Fitting a minibinder to a DUF2019 domain

A surface that mixes greasy and charged side chains poses a double problem: a binder has to cover the hydrophobic patches while supplying partners for the polar groups it cuts off from water. This site, on a DUF2019 domain-containing protein from Hyphomicrobiales, is such a surface, with methionines and aromatic rings lying among carboxylates and arginines.

Target sequence: MKRDEDLGALSSEEIVKRFEQLCIEQYDAMDREERGRVNRLVWRIHALEMELKSRPGDQRRLLRRFFGHSNMQVRLSAAHANLAIDYPAARREIQDIADSKWGPQCGDAGMTLINLDNGIYRPT

Starting binder, a helical design of 71 residues: SEEKFLRKLKNQFITILFLQKFYLIKSGKADKFPEVVEKFLEDLAPFVTGEEDEEILKKVFRKAFEKALRQ

Folding the sequences together gives this model.
Amino acid sequence: MKRDEDLGALSSEEIVKRFEQLCIEQYDAMDREERGRVNRLVWRIHALEMELKSRPGDQRRLLRRFFGHSNMQVRLSAAHANLAIDYPAARREIQDIADSKWGPQCGDAGMTLINLDNGIYRPT
Amino acid sequence: SEEKFLRKLKNQFITILFLQKFYLIKSGKADKFPEVVEKFLEDLAPFVTGEEDEEILKKVFRKAFEKALRQ
């Protein structure tokens, strides 16, 4: 089993590229109904997000470029990562995904909006 | 087939519920997950094309909910 990389040694641009790659892999895992892989990828994607957050200026802002991405899981994950940074833009992105009725991402987005509005989901 | 469609839908519900639970854990609100699931069950109606389908979807969703709670 391959050990996790030292994320602190990677540039923010390398982390952003890996974020995109893992979200695309997660999309594929969802499409193939590979729930174990989806779940494991959640933690790897979360680790990348947290490393970006820890960097000066909160480098999660770099994921904003993925709004409107052709892959819906990349879009959704990037929007989640930016809710604490630019709420109006990130919420609009999540709303667009929910309105698209695309795959499991639209259901995920719809539930997310409900939980943002009721205060249960409070990203930081 | 109908069996294949329902199985795929169940797997999608399980995945969505897992992701929502993860979001709640990140927010320190894991204890609210049952409430979130019940509200989602009430919102399944837009995805139903007939009354029988709605009851089947609710049963499929509830099975997915039970599995998500065990994790």
């Amino acid at each position: 089993m391959k050990r996790d990389e030292d994320l602190g040694a990677l540039s923010s641009e390398e982390i952003v590229k890996r974020f995109e790659q893992l979200c695309i892999e997660q999309y594929d895992a969802m499409d193939r109904e590979e729930r174990g892989r989806v779940n494991r990828l959640v933690w790897r994607i979360h680790a990348l997000e947290m490393e970006l957050k820890s960097r000066p200026g909160d480098q999660r802002r770099l994921l904003r470029r993925f709004f409107g991405h052709s892959n819906m899981q990349v879009r959704l994950s990037a929007a989640h990562a930016n809710l604490a940074i630019d709420y109006p833009a990130a919420r609009r992105e999540i709303q667009d995904i929910a309105d698209s009725k695309w795959g499991p991402q639209c259901g995920d987005a719809g539930m997310t909006l409900i939980n943002l509005d009721n205060g249960i989901y409070r990203p930081t | 087939s109908e069996e294949k469609f329902l199985r795929k839908l169940k797997n999608q519900f399980i995945t969505i519920l897992f992701l929502q639970k993860f979001y709640l854990i990140k927010s320190g609100k894991a204890d609210k997950f049952p409430e979130v699931v019940e509200k989602f069950l009430e919102d399944l109606a837009p995805f139903v094309t007939g009354e029988e389908d709605e009851e089947i979807l609710k049963k499929v969703f509830r099975k997915a909910f039970e599995k998500a709670l065990r994790q």

Every structure and binding outcome here comes from computation rather than experiment. Each trial mutates the best design so far, and its mutations carry forward only if they improve on that design.

Trial 1 combines Asn11Thr, Thr15Met and Leu24Tyr in the binder's first helix. Asn11 hydrogen-bonds to target Glu33 and Arg35, Thr15 rests on target Met30, and Leu24 on target Ile120. Predicted affinity decreases sharply relative to the start. No reliable bound arrangement emerges, so the loss cannot be traced to one mutation.

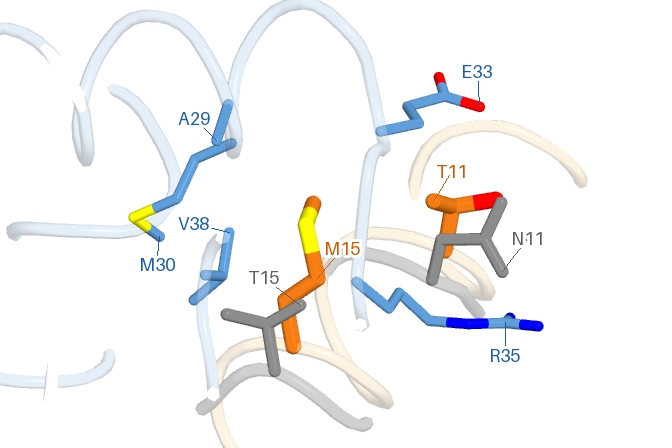
Thr15Met and Asn11Thr near target Met30, Glu33 and Arg35, with old side chains gray, new ones orange and target residues blue. Throughout, dashed lines are the polar contacts of just the one model drawn; the text counts only contacts that most of the models share.

Trial 2 makes Asn11Asp alone, putting an acid in place of the amide that bonds to target Glu33 and Arg35. The predicted effect on binding is detrimental. Asp11 forms a salt bridge with Arg35 but also lies against Glu33, and repulsion between the acids may outweigh the new pairing.

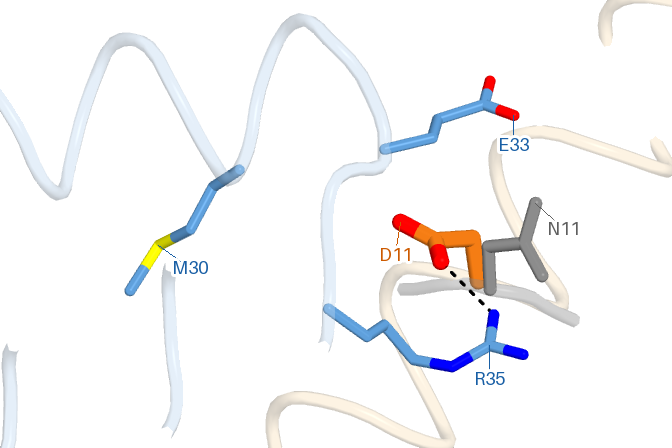
Asn11Asp beside target Glu33 and Arg35.

Trial 3 introduces Ile16Val, Leu24Ile and, in the second helix, Phe40Tyr. Ile16 covers target Pro104, Gly107 and Asp108, while Leu24 meets target Ile120 and Phe40 target Met111. Under these mutations, the interface is expected to become much weaker. Tyr40 adds a hydrogen bond to target Asn115 and Ile24 keeps its partner, but Val16 trades Gly107 for Met111, and binder Tyr23 loses its hold on Asp108. Disturbance around that aspartate is a plausible cause.

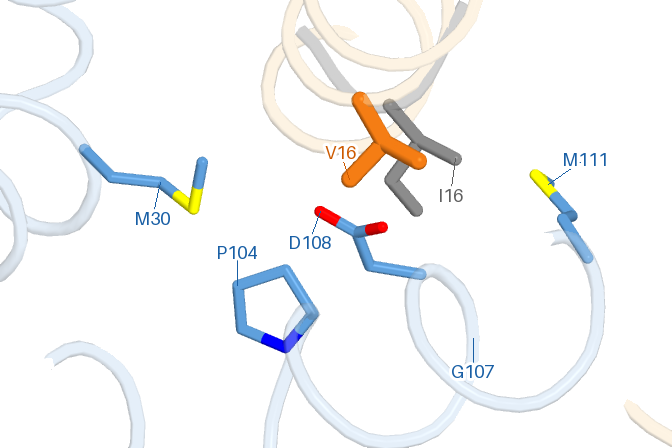
Ile16Val among target Pro104, Gly107, Asp108 and Met111.

Trial 4 tests Phe22Trp, Leu24Tyr and Ser27Gln. Phe22 sits against target Val42, Trp43 and His46, Leu24 against target Ile120, and Ser27 hydrogen-bonds to the backbone of target Arg122. The computed verdict is a large loss, and the binder cannot be placed with confidence. All three side chains grow, so crowding is possible.

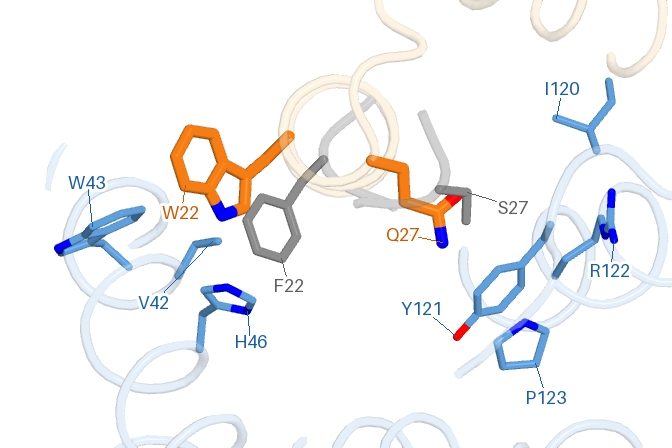
Phe22Trp and Ser27Gln with target Trp43, His46 and Arg122.

Trial 5 makes Phe18Leu, Lys26Asp and Asp43Gln. Phe18 contacts target Asn39 and Val42, Lys26 lies along target His46 and forms a salt bridge with target Glu49, and Asp43 has no consistent partner. Binding is estimated to stay about the same, so none is kept. Leu18 lets go of Val42 and Asp26 lacks the salt bridge, while Gln43 reaches target Ile114. Either the changes offset one another or these contacts contribute little.

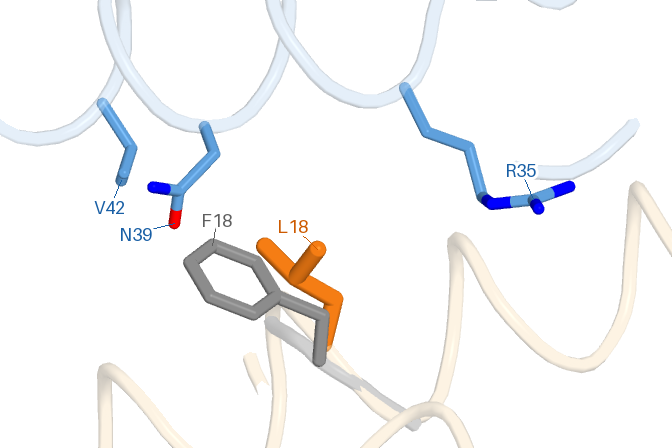
Phe18Leu near target Asn39 and Val42.

Trial 6 brings together Gln20Asn, Lys29Gln and Val36Gly. Gln20 hydrogen-bonds to target Asp108, Thr112 and Asn115 and touches target Met111. In the second helix, Lys29 sits near target Arg122, and Val36 against target Asn115 and Ile120. Predicted affinity increases, and this becomes the best design so far. Asn20 gives up Asn115 but bonds to both backbone and side chain of Asp108 and Thr112. Gln29 replaces a meeting of positive charges with a hydrogen bond to the Arg122 backbone. Gly36 makes little contact and may let its helix settle closer, since binder Lys39 and Asp43 now reach target Asn118 and Ile114. The credit belongs to the set.

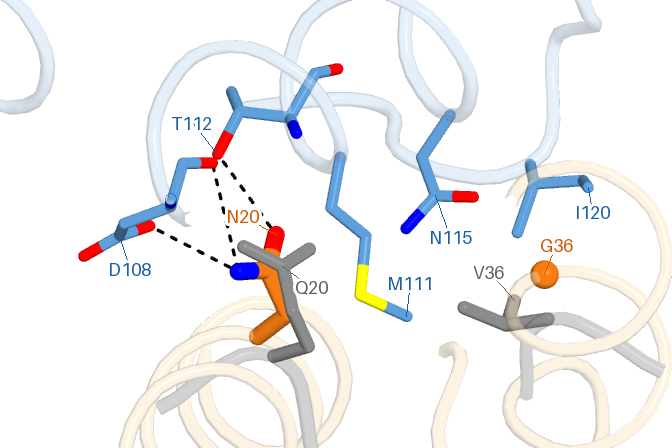
Gln20Asn and Val36Gly with target Asp108, Thr112, Asn115 and Ile120.

Trial 7 makes Val37Ala, trimming a second-helix residue that only grazes target Met111. The modelled effect on binding is favorable, and the mutation is kept. Ala37 is just as marginal a contact, but binder Phe33 now meets Met111, Gln12 meets target Pro104 and Lys39 target Ile120, while Asp43 leaves target Ile114. The smaller side chain probably helps by letting other residues repack.

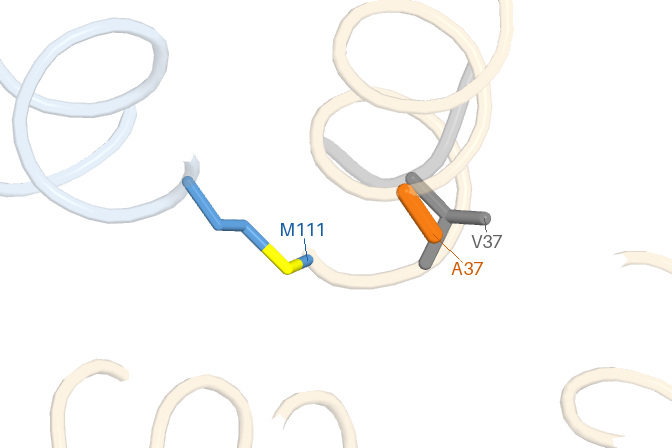
Val37Ala beside target Met111.

Trial 8 tests Tyr23Val in the first helix. The tyrosine lies against target His80, Asp108 and Tyr121 and hydrogen-bonds to the aspartate. With this mutation, the interface is predicted to become weaker. Val23 still touches His80 and Tyr121 but loses Asp108, suggesting that the position benefits from a long side chain with a polar tip.

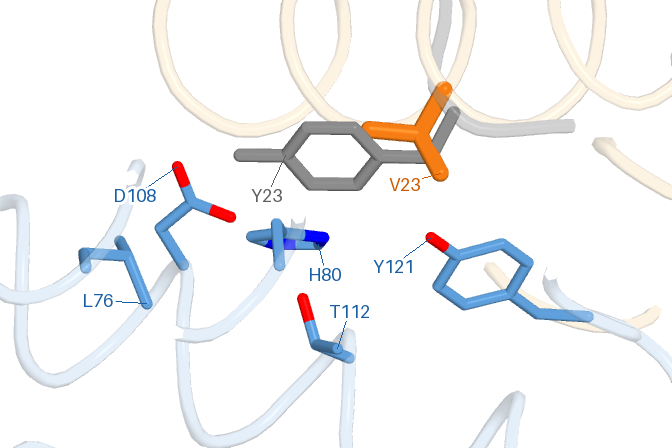
Tyr23Val among target His80, Asp108 and Tyr121.

Trial 9 combines Asn20Val, Phe22His and Gln29Leu. Asn20 bonds to target Asp108 and Thr112, Phe22 covers target Val42 and Trp43, and Gln29 bonds to the backbone of target Arg122. The predicted verdict is a heavy loss, with no dependable structure to inspect. Valine and leucine side chains cannot hydrogen-bond and histidine is less hydrophobic than phenylalanine, so any of them could contribute.

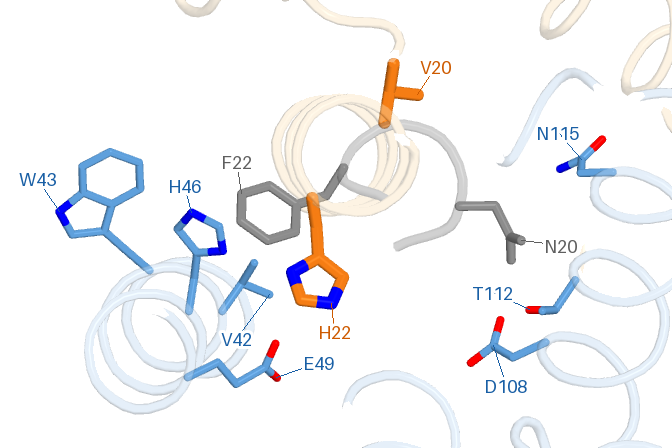
Phe22His and Asn20Val with target Val42, Trp43, Asp108 and Thr112.

Trial 10 introduces Arg7Leu, Lys8Arg and Ala45Leu. Early in the first helix, Arg7 forms a salt bridge with target Glu33, which Lys8 merely brushes; in the second, Ala45 grazes target Lys101. The mutations are estimated to boost binding, and all three carry forward. Neither leucine holds a lasting target contact, and Arg8 still only brushes Glu33. Binder Asp43 regains target Ile114 as Gln12 leaves target Pro104. These contacts do not explain the gain.

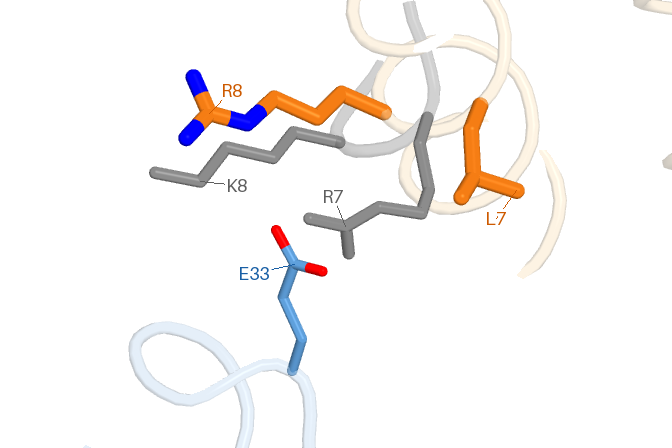
Lys8Arg and Arg7Leu near target Glu33.

Trial 11 makes Tyr23Arg, replacing a residue that now hydrogen-bonds to target His80 and Asp108 and leans on target Tyr121. Predicted affinity roughly matches the best design so far, so tyrosine stays. Arg23 keeps His80 and Tyr121 and forms a salt bridge with Asp108, although binder Asn20 loses its bonds to the target backbone. Unlike valine, arginine has the reach and polarity to engage the aspartate, which may be why it is tolerated.

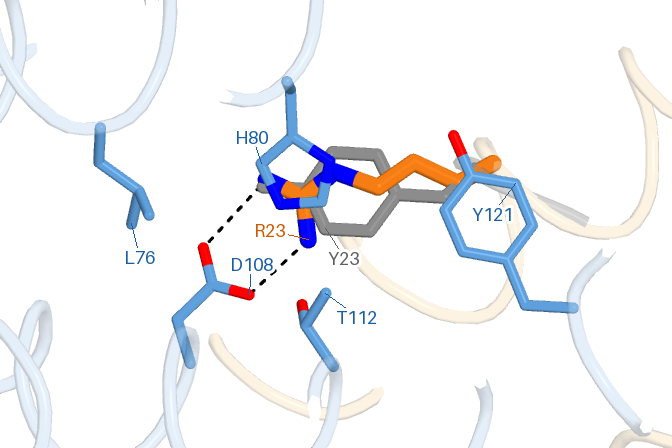
Tyr23Arg among target His80, Asp108 and Tyr121.

Trial 12 tests Leu19His, at a first-helix position resting on target Met30 and Asp108. The computed effect on binding is detrimental. His19 keeps Met30 and hydrogen-bonds to Asp108, but that bond probably fails to repay the cost of stripping water from a polar ring and giving up leucine's hydrophobic surface.

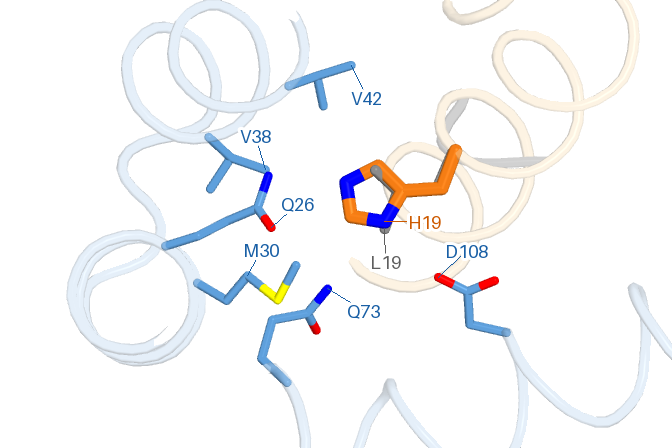
Leu19His near target Met30 and Asp108.

Trial 13 makes Ser27Glu at the end of the first helix, where the serine now sits against target Tyr121. Under this mutation, the interface is expected to become far weaker. The binder's placement is uncertain, and nearby target Arg122 evidently does not rescue the acid. Space may be tight here, which would also fit the loss in the set containing Ser27Gln.

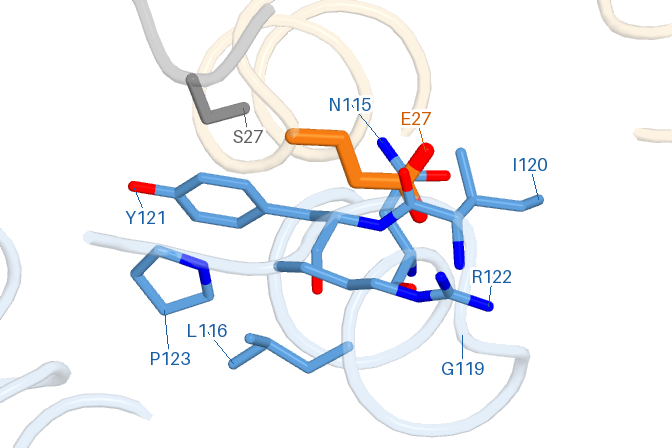
Ser27Glu laid onto the earlier design's pose, near target Tyr121 and Arg122.

Trial 14 combines Leu7Arg, Asn11Ser and Ile14Leu. Leu7 has no regular partner, while Asn11 hydrogen-bonds to target Arg35 and Ile14 lies along it. The computed verdict is a large loss. Arg7 skims target Glu33, Ser11 touches it but lacks the bond to Arg35, and Leu14 stays on Arg35. Binder Arg8 gains a salt bridge to target Asp31, yet Ile16 and Leu17 lose target Met111 and Leu19 loses target Met30. Central packing appears to be traded for less valuable contacts at the edge.

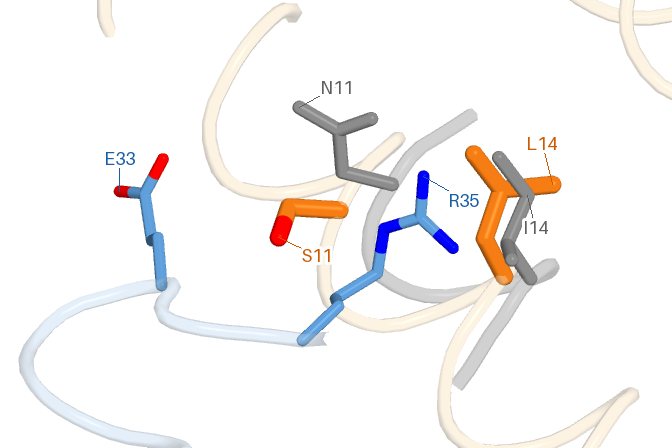
Asn11Ser and Ile14Leu beside target Glu33 and Arg35.

Trial 15 tests Ile16Gln, where the isoleucine covers target Gly107, Asp108 and Met111. The mutation is estimated to diminish binding greatly. Gln16 loses Met111, and binder Leu19 and Asn20 lose their packing and hydrogen bonds, respectively, with Asp108. Isoleucine's hydrophobic bulk probably seats this stretch of helix, a reading consistent with the set containing Ile16Val.

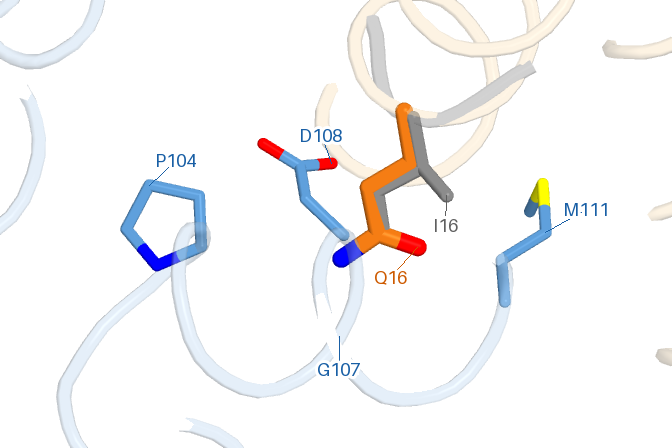
Ile16Gln among target Gly107, Asp108 and Met111.

Trial 16 makes Gln12Asp, Leu19Phe and Lys26Glu. Gln12 has no persistent contact, Leu19 rests on target Met30 and Asp108, and Lys26 meets target His46 and Glu49. Predicted affinity falls far below the best design so far. The binder shifts: Glu26 pairs with target Arg35, neither Asp12 nor Phe19 holds the target, and binder Ile16 and Leu17 leave target Met111. The bulkier ring or the added negative charge could be responsible.

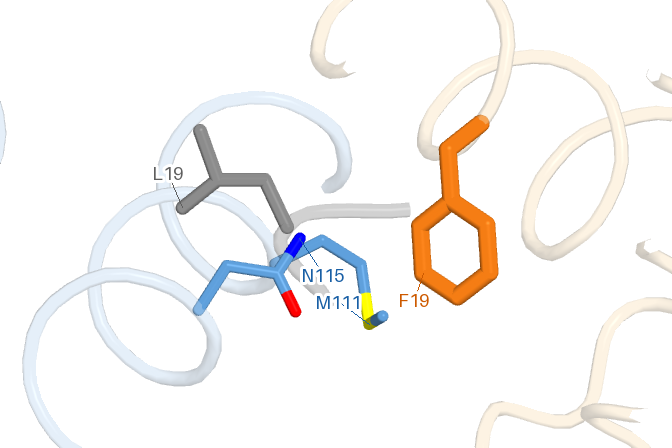
Leu19Phe with the old binder laid onto the new pose, near target Met111 and Asn115.

Trial 17 tests Leu24Asp, where the leucine lies against target Ile120 and Tyr121. The predicted effect on binding is strongly detrimental, and no trustworthy complex results. A carboxylate is probably too costly to bury against this hydrophobic loop patch.

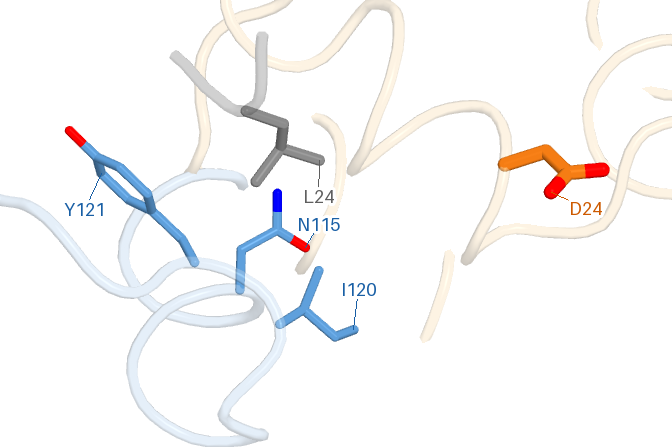
Leu24Asp laid onto the earlier design's pose, near target Ile120 and Tyr121.

The best design overall comes from trial 10 and carries Arg7Leu, Lys8Arg, Gln20Asn, Lys29Gln, Val36Gly, Val37Ala and Ala45Leu. It is predicted to bind far better than the start, and its interface is modelled with confidence.

Final sequence: SEEKFLLRLKNQFITILFLNKFYLIKSGQADKFPEGAEKFLEDLLPFVTGEEDEEILKKVFRKAFEKALRQ

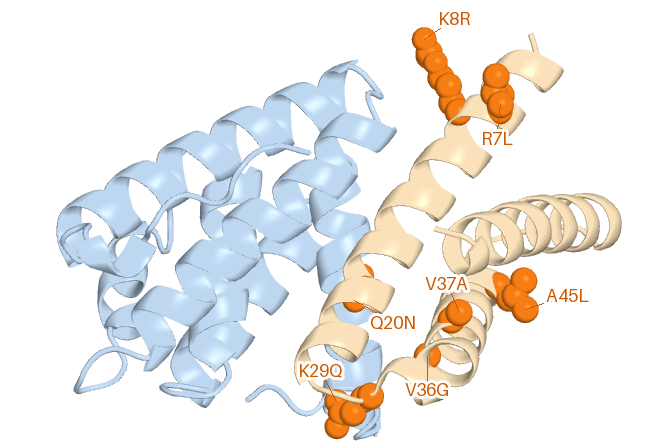
The final complex, with the target pale blue, the binder pale orange and side chains that differ from the start as orange spheres.

The predictions favor a binder whose first helix is seated around target Asp108 and Met111. Binder Ile16, Leu17 and Leu19 supply aliphatic packing, Asn20 offers a short amide to target Asp108 and Thr112, and position 23 suits a long hydrogen-bond donor, either tyrosine or arginine. On the flanks, the favored design keeps neutral Asn11 by target Arg35 and aromatic Phe22 on target Val42, Trp43 and His46, although position 22 is never tested alone. Binder positions 18 and 26 appear more forgiving, at least in one combination.

Along the target loop from Ile120 to Arg122, the predictions favor hydrophobic Leu24, small Ser27 and uncharged Gln29 on the binder, with small residues at 36 and 37 in the second helix. The evidence for 20, 29 and 36 comes only from grouped mutations. The changes to avoid are acids at binder positions 11, 24 and 27, polar replacements at 16 and 19, and a short side chain at 23. In these models, an added salt bridge or hydrogen bond does not make up for disturbed packing at the center of the site.